User: The target is a STAS/SEC14 domain-containing protein from Geobacter sp. FeAm09, possibly just one domain of it.

Target sequence: MTILPHVHDTRSLTVFTAKGELTFDGQMAALRDFYNGTPTADVIWDLRMTSGNRISVVELRKIVVFIKQYADRRPPGRTALVSADNLDFGWGRVVEMYAEIENLPWHIRTFSSMSEATRWING

Starting nanobody, numbered sequentially along the chain: QVQLQESGGGLVQAGGSLRLSCKASGITFPINLNTWYRQAPGKERELVALIDIEGISNTVDSVKGRFTISRDNVQNTVYLEMNNLKPEDTAVYYCNAYSDSRRRFYWGQGTQVTVSS

Predicted structure:
Amino acid sequence: MTILPHVHDTRSLTVFTAKGELTFDGQMAALRDFYNGTPTADVIWDLRMTSGNRISVVELRKIVVFIKQYADRRPPGRTALVSADNLDFGWGRVVEMYAEIENLPWHIRTFSSMSEATRWING
Amino acid sequence: QVQLQESGGGLVQAGGSLRLSCKASGITFPINLNTWYRQAPGKERELVALIDIEGISNTVDSVKGRFTISRDNVQNTVYLEMNNLKPEDTAVYYCNAYSDSRRRFYWGQGTQVTVSS
């Protein structure tokens, strides 16, 4: 699993590009680097090149709880999840609903295209 | 073999209520996440509600306050209580079970809910 960040100066935006299977350890490593650095207000997770999901439901909850601990370290903003149709059980929707339960200060939404996600981030 | 069977759908007047059931059989492992999806004619399947093994649940905004998901671990049954039904709730409703240990989704065949004005 490869996750590569790219920060966009003009937007305070970080884009993560993931490849291969999503793993808990890979996801946590990317999140630790992001939140221990200088997090941007807006984030896009481009998951279109992923081949599957190895993150369990228990691990998904741990991820949400982890990012909640950094609620005051990231400026208010938006997180977009962009996935191909076959992560399309709606794991992005599950993340959105857990984020709501934990009262995360960022708006999290899922999209099927980068253009829709970028439009939402800009709007 | 794991099988999910939905029941409780049907025709109901707007403002009415239905309770959908999803009974699982052939389960010999924990189910970590149960969800209800719906698909209206000409639309994509959409998530409606979820409940996890710890009993944490949520519903999408369009049904918030009207639909409630619950789980009975003794009966291996998941319920969707639907109140104050609207014509736009008309869809085939599908239940889904996901197991972390199997890393598999199990789908029911769906039950029709039709809400008339």

Where does the nanobody sit?

Model: On a helical patch where target V57, V94, M97, Y98 and I101 offer a largely hydrophobic surface, bordered by charged R61, R93 and E100 and a loop carrying D88 and F89. All structures and outcomes here are computed, so experiments could tell a different story.

User: Would D52I+T59R+F105I hurt the binder's grip?

Model: Yes, it is predicted to weaken binding. In CDR2, D52 forms a salt bridge with target R61 and a hydrogen bond to target Y98, and isoleucine can make neither. Binder R59 stays peripheral, while I105 in CDR3 keeps target F89 but loses W91. The pose shifts, plausibly because those polar anchors are gone.

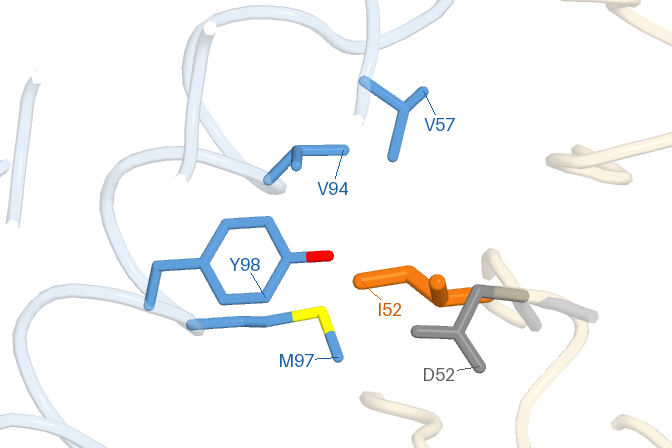
D52I near target V57, V94, M97 and Y98, with the old binder overlaid on the new pose (old side chain gray, new orange, target blue). Each close-up shows one of several predicted models, with close polar atoms joined by dashes; some don't hold up in repeat predictions, and the text doesn't count them.

User: Is S57T+Y98R predicted to strengthen or weaken binding?

Model: Predicted to weaken it. The CDR3 tyrosine rests against target V57 and W91, which arginine only grazes. Binder position 57, in CDR2, skims target I101 either way. Framework R45 and W107 replace binder F105 against target F89, apparently without making up the loss.

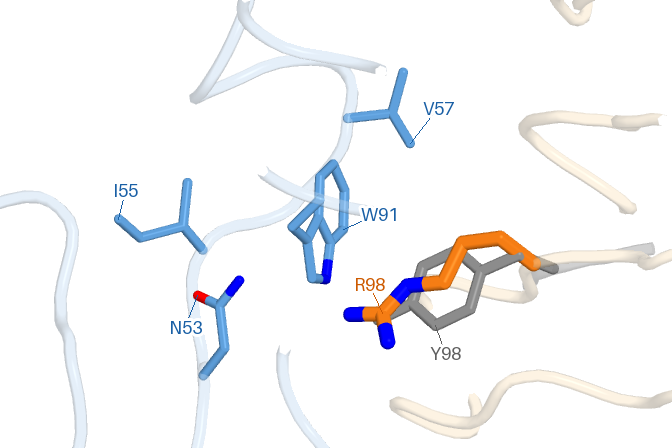
Y98R beside target N53, I55, V57 and W91.

User: Would L50I+S57D be a step backward?

Model: Yes, modelled binding worsens. I50 in CDR2 meets target V94 and M97 just as leucine does, and binder D57 remains at the fringe of target I101. The contacts don't explain the decline.

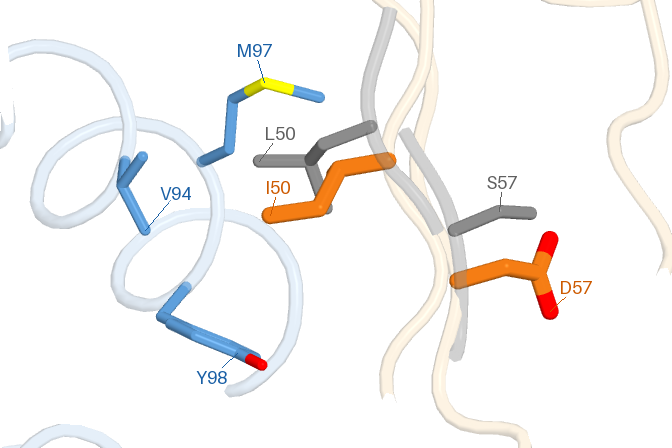
L50I+S57D with target V94, M97 and Y98.

User: Does L33Y+L50I+D100F damage the interface?

Model: Yes, predicted binding suffers badly, and the mutant has no reliable placement. In the starting design, CDR1's L33 nestles among target V57, F89 and V94, and CDR3's D100 hydrogen-bonds to the target V57 backbone. Two added rings may crowd that area, but no single substitution can be blamed.

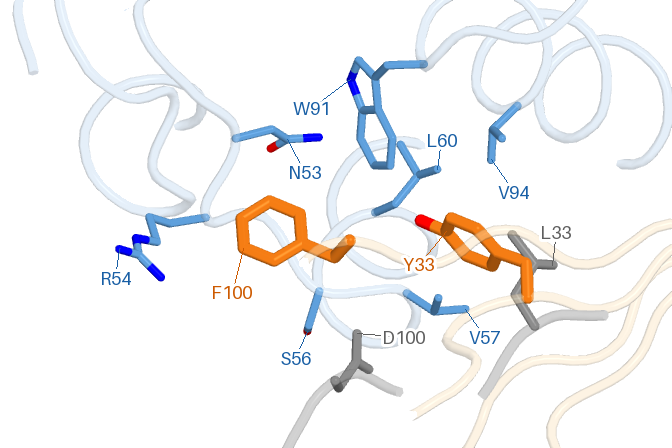
L33Y+D100F near target S56, V57, W91 and V94.

User: How does T59I+N96V+D100Y stack up against the best design so far?

Model: Far behind in predicted binding. It replaces marginal T59, the N96 side chain lying against target F89, and the aspartate that bonds to the target backbone. The new pose is too uncertain to show what the replacements do.

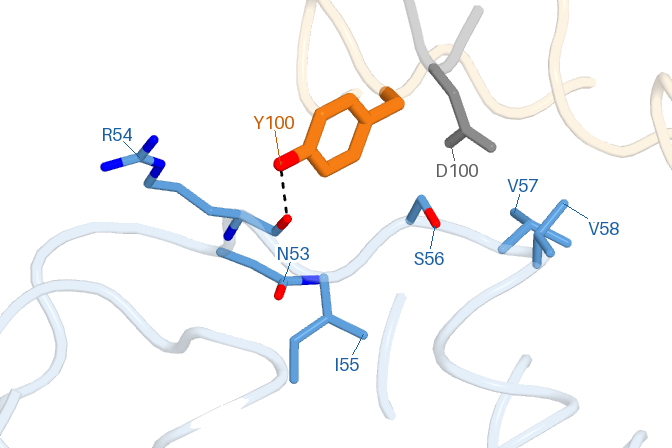
D100Y beside the target stretch from N53 to V58.

User: Would you expect L33M+D100W+F105L to help the binder engage?

Model: No, computed binding is about level, so the starting design stays. The pose is different: binder M33 now meets target M97 and Y98, W100 lies against target V57 and W91, and L105 retains target F89. New hydrophobic contact may offset the lost backbone hydrogen bond, so a large ring at binder position 100 can be tolerated.

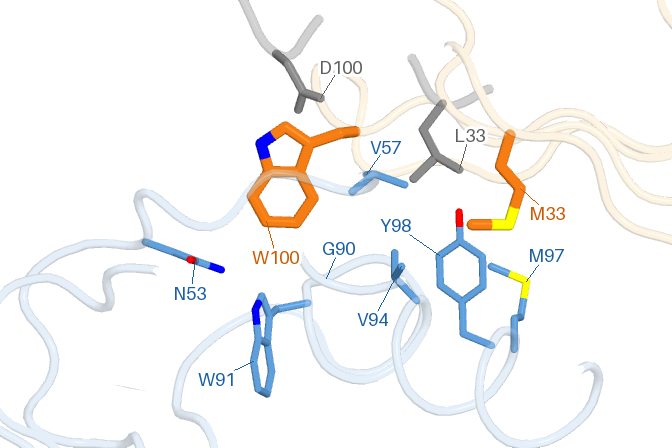
L33M+D100W with target V57, W91, M97 and Y98.

User: Would Y98T+R103E loosen the binder's hold?

Model: Yes, weaker binding is expected. Replacing CDR3's R103 removes a positive charge near target R54, but binder R102 moves in to recreate that pairing. Neither new residue makes a lasting contact, and losing the tyrosine's fit against target V57 and W91 probably costs something.

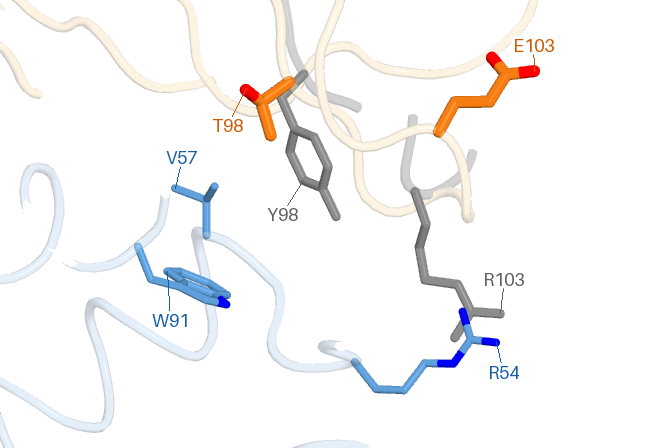
Y98T+R103E near target R54, V57 and W91.

User: Should L50I+D52T+R103N strengthen or weaken binding?

Model: The prediction is that it weakens. The pose shifts, moving binder I50 from target V94 and M97 to G90, while N103 only brushes the target. Binder T52 touches target V57, but the salt bridges from binder D52 and E54 to target R61 both disappear, a likely penalty.

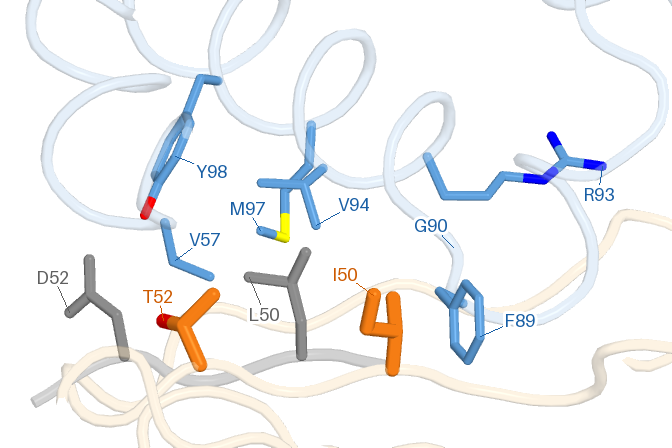
L50I+D52T among target V57, G90, V94, M97 and Y98.

User: Would D52W+N58Y+T59Y set this binder back?

Model: Yes, predicted binding falls sharply, with no trustworthy pose. Binder D52 and N58 originally supply polar links to target R61, Y98, E100 and the M97 backbone. Three bulky aromatics in CDR2 may be incompatible with that network.

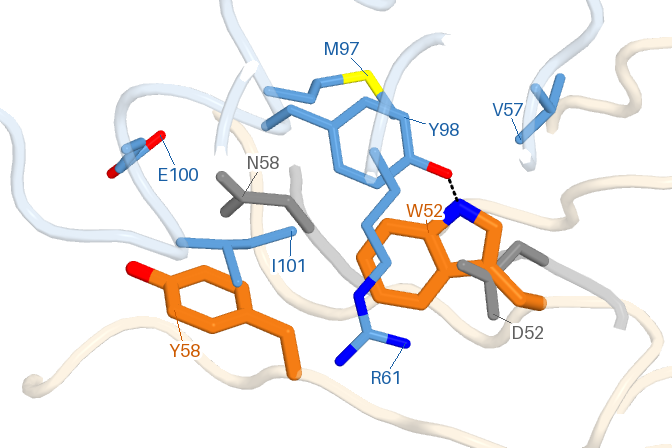
D52W+N58Y with target R61, M97, Y98, E100 and I101.

User: Can you tell whether S57R+N58Y+Y98L harms the interface?

Model: It does, severely, in the predictions. Binder Y58 keeps a hydrogen bond to target E100 but loses the one to the M97 backbone. Binder L98 keeps target V57 without W91, and R57 finds no stable partner. Framework K64 also loses its salt bridge to target E100, so several losses may add up.

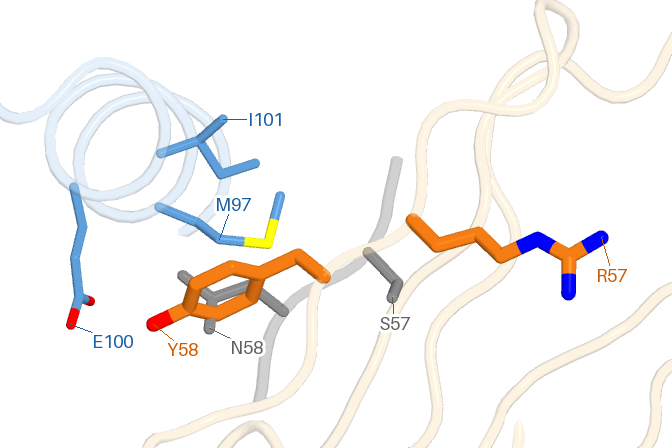
S57R+N58Y beside target M97, E100 and I101.

User: How does N32R+N58Y+D100E compare with the best design so far?

Model: Behind it on modelled binding. R32 in CDR1 reaches target V58 as well as V57, and binder E100 hydrogen-bonds to target S56 and the V57 and V58 backbone. Yet the bond to the target M97 backbone and binder K64's salt bridge vanish again. Gains at one edge seem not to repay losses at the other.

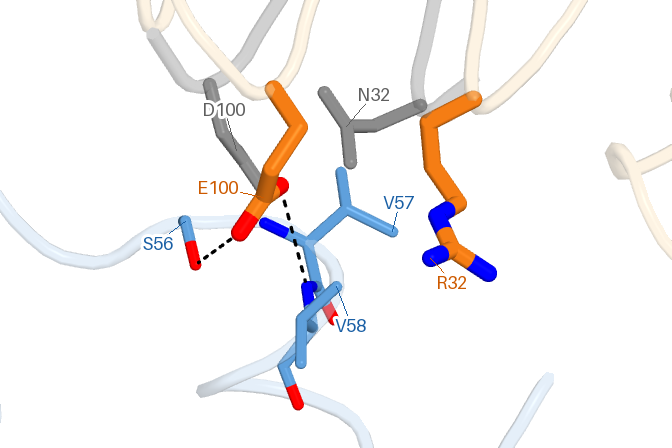
N32R+D100E with target S56, V57 and V58.

User: Should L33F+I56M+S57W help engagement?

Model: No, it is expected to hinder it. Binder F33 keeps target V57 and V94 but loses F89, while M56 and W57 find nothing beyond target I101. Binder L50 also leaves target M97, and F105 leaves target F89, suggesting that the added bulk disturbs neighbouring packing.

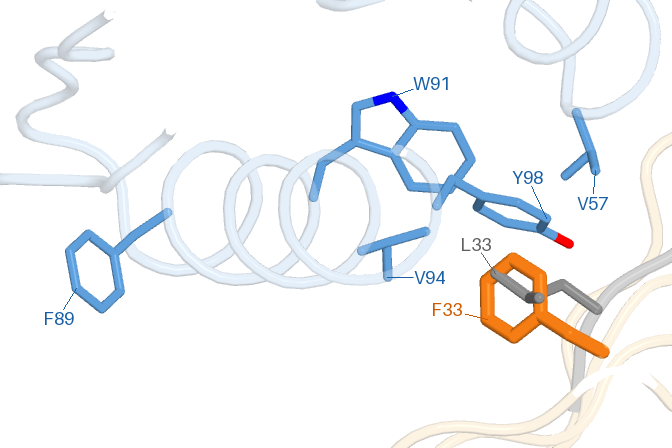
L33F among target V57, F89, W91, V94 and Y98.

User: Would L50R+Y98A+R103K hurt the grip?

Model: Yes, predicted binding is much weaker. Binder R50 brings a charge onto the hydrophobic patch, close to the likewise positive target R61. Binder A98 and K103 scarcely reach the target. The pose shifts and binder D52 loses its hydrogen bond to target Y98. Repulsion and lost packing are both plausible causes.

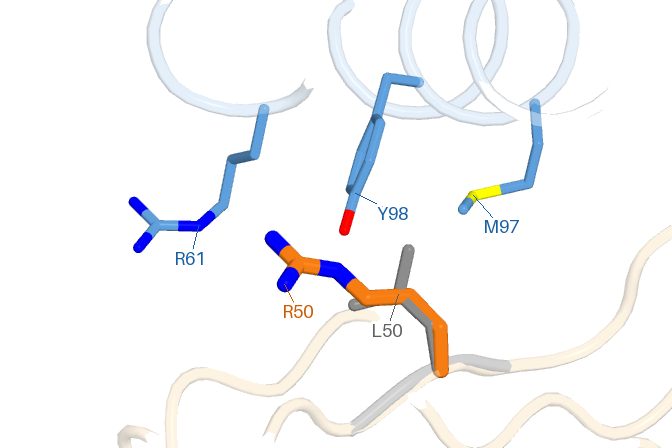
L50R near target R61, M97 and Y98, with the old binder overlaid on the new pose.

User: Is L33P+N96D+D100N predicted to strengthen or weaken binding?

Model: Predicted to weaken it greatly, leaving no dependable pose. Proline may distort CDR1 where leucine supplies hydrophobic contact, D96 could put a charge against target F89, and N100 neutralizes a backbone hydrogen-bond partner. These are inferences from the old contacts alone.

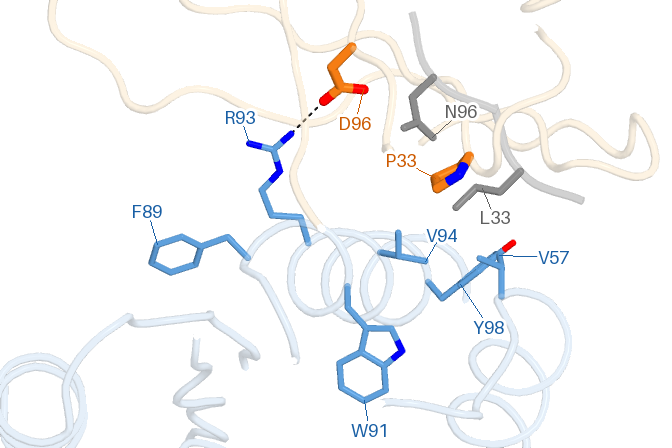
L33P+N96D with target V57, F89, W91 and V94.

User: Would N32D+N58G+Y98R be a step backward?

Model: No, a predicted step forward, and this mutant becomes the best design so far. Binder D32 keeps target V57, and R98 lies against target W91. Glycine gives up N58's hydrogen bonds, and K64's salt bridge goes too, but binder L50, V60 and W107 gain contact with target Y98, M97 and F89, respectively. Removing a side chain may let the surfaces settle together, though no substitution is isolated. Y98R also appears in an earlier losing mutant, so context seems to matter.

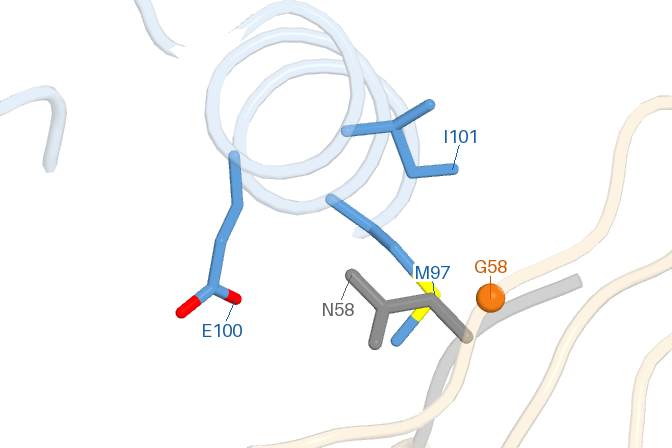
N58G beside target M97, E100 and I101.

User: On that background, does S57T+F105N damage the interface?

Model: No, computed binding benefits, and both substitutions carry forward. Binder T57 still only skims target I101. F105 rests on target D88 and W91 in this background, whereas asparagine just grazes D88, and binder R98 also leaves W91. The salt bridge from binder K64 to target E100 returns, which may help, but the local contacts don't explain the gain.

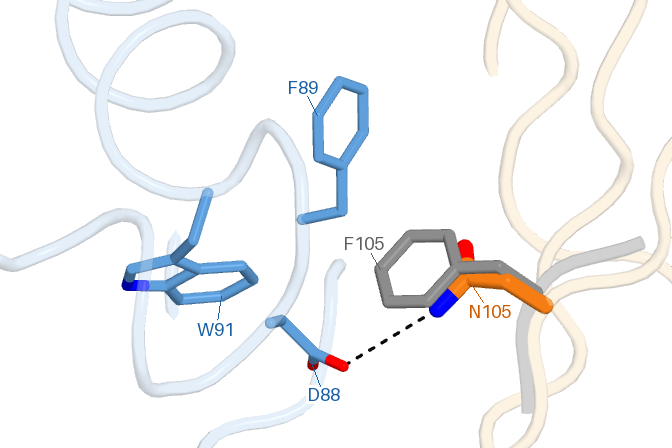
F105N near target D88, F89 and W91.

User: How does D52V+I56L stack up against the best design so far?

Model: Far behind in predicted binding, with no credible placement. Valine cannot make D52's hydrogen bond to target Y98, and leucine reshapes the side chain resting on target I101. Every mutant replacing binder D52 fares worse, which points to that position, although each carries other substitutions.

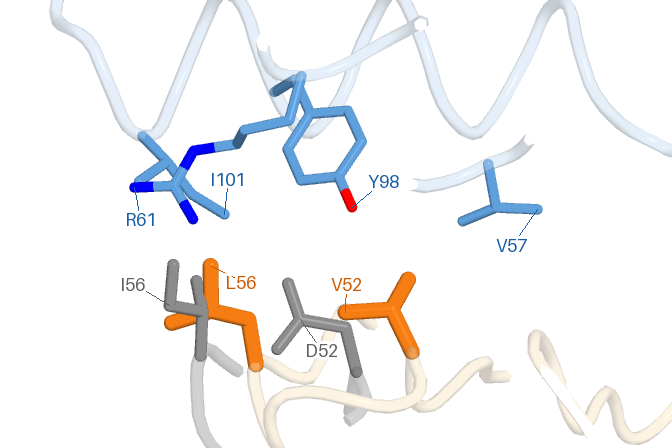
D52V+I56L with target V57, R61, Y98 and I101.

User: Which design comes out best overall?

Model: The one carrying N32D+S57T+N58G+Y98R+F105N. Its predicted binding is far better than the starting nanobody's, and its interface is modelled with confidence.

Final sequence: QVQLQESGGGLVQAGGSLRLSCKASGITFPIDLNTWYRQAPGKERELVALIDIEGITGTVDSVKGRFTISRDNVQNTVYLEMNNLKPEDTAVYYCNARSDSRRRNYWGQGTQVTVSS

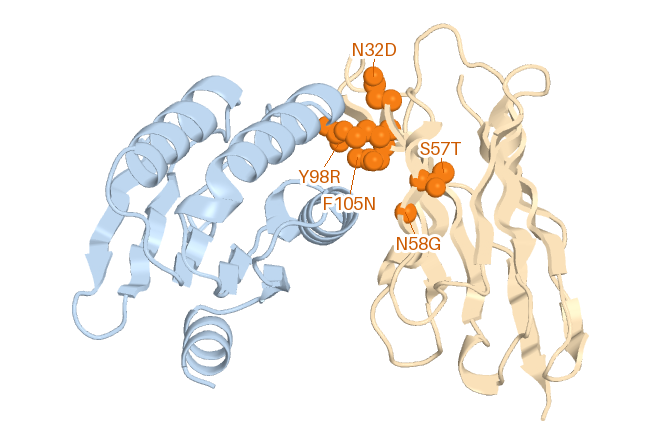
The final complex, with the target pale blue, the binder pale orange and side chains that differ from the start as orange spheres.

User: What does this target want from a binder?

Model: The predictions favor a hydrophobic centre of medium-sized aliphatic side chains. Binder L33 covers target V57 and V94, L47 and V60 meet target M97, L50 spans target M97 and Y98, and I56 covers target I101. Framework Y37, R45 and W107 gather around target F89.

Around that centre, they favor matched polar partners: binder D52 with target Y98, E54 with target R61, K64 with target E100, R98 with target D88, and D100 with the target V57 backbone. Smaller residues at binder positions 58 and 105, glycine and asparagine, do well in the combinations tried.

They argue against replacing binder D52, putting arginine or isoleucine at position 50, or placing tyrosine at 58. Because every mutant combines substitutions, these are predicted trends rather than isolated effects.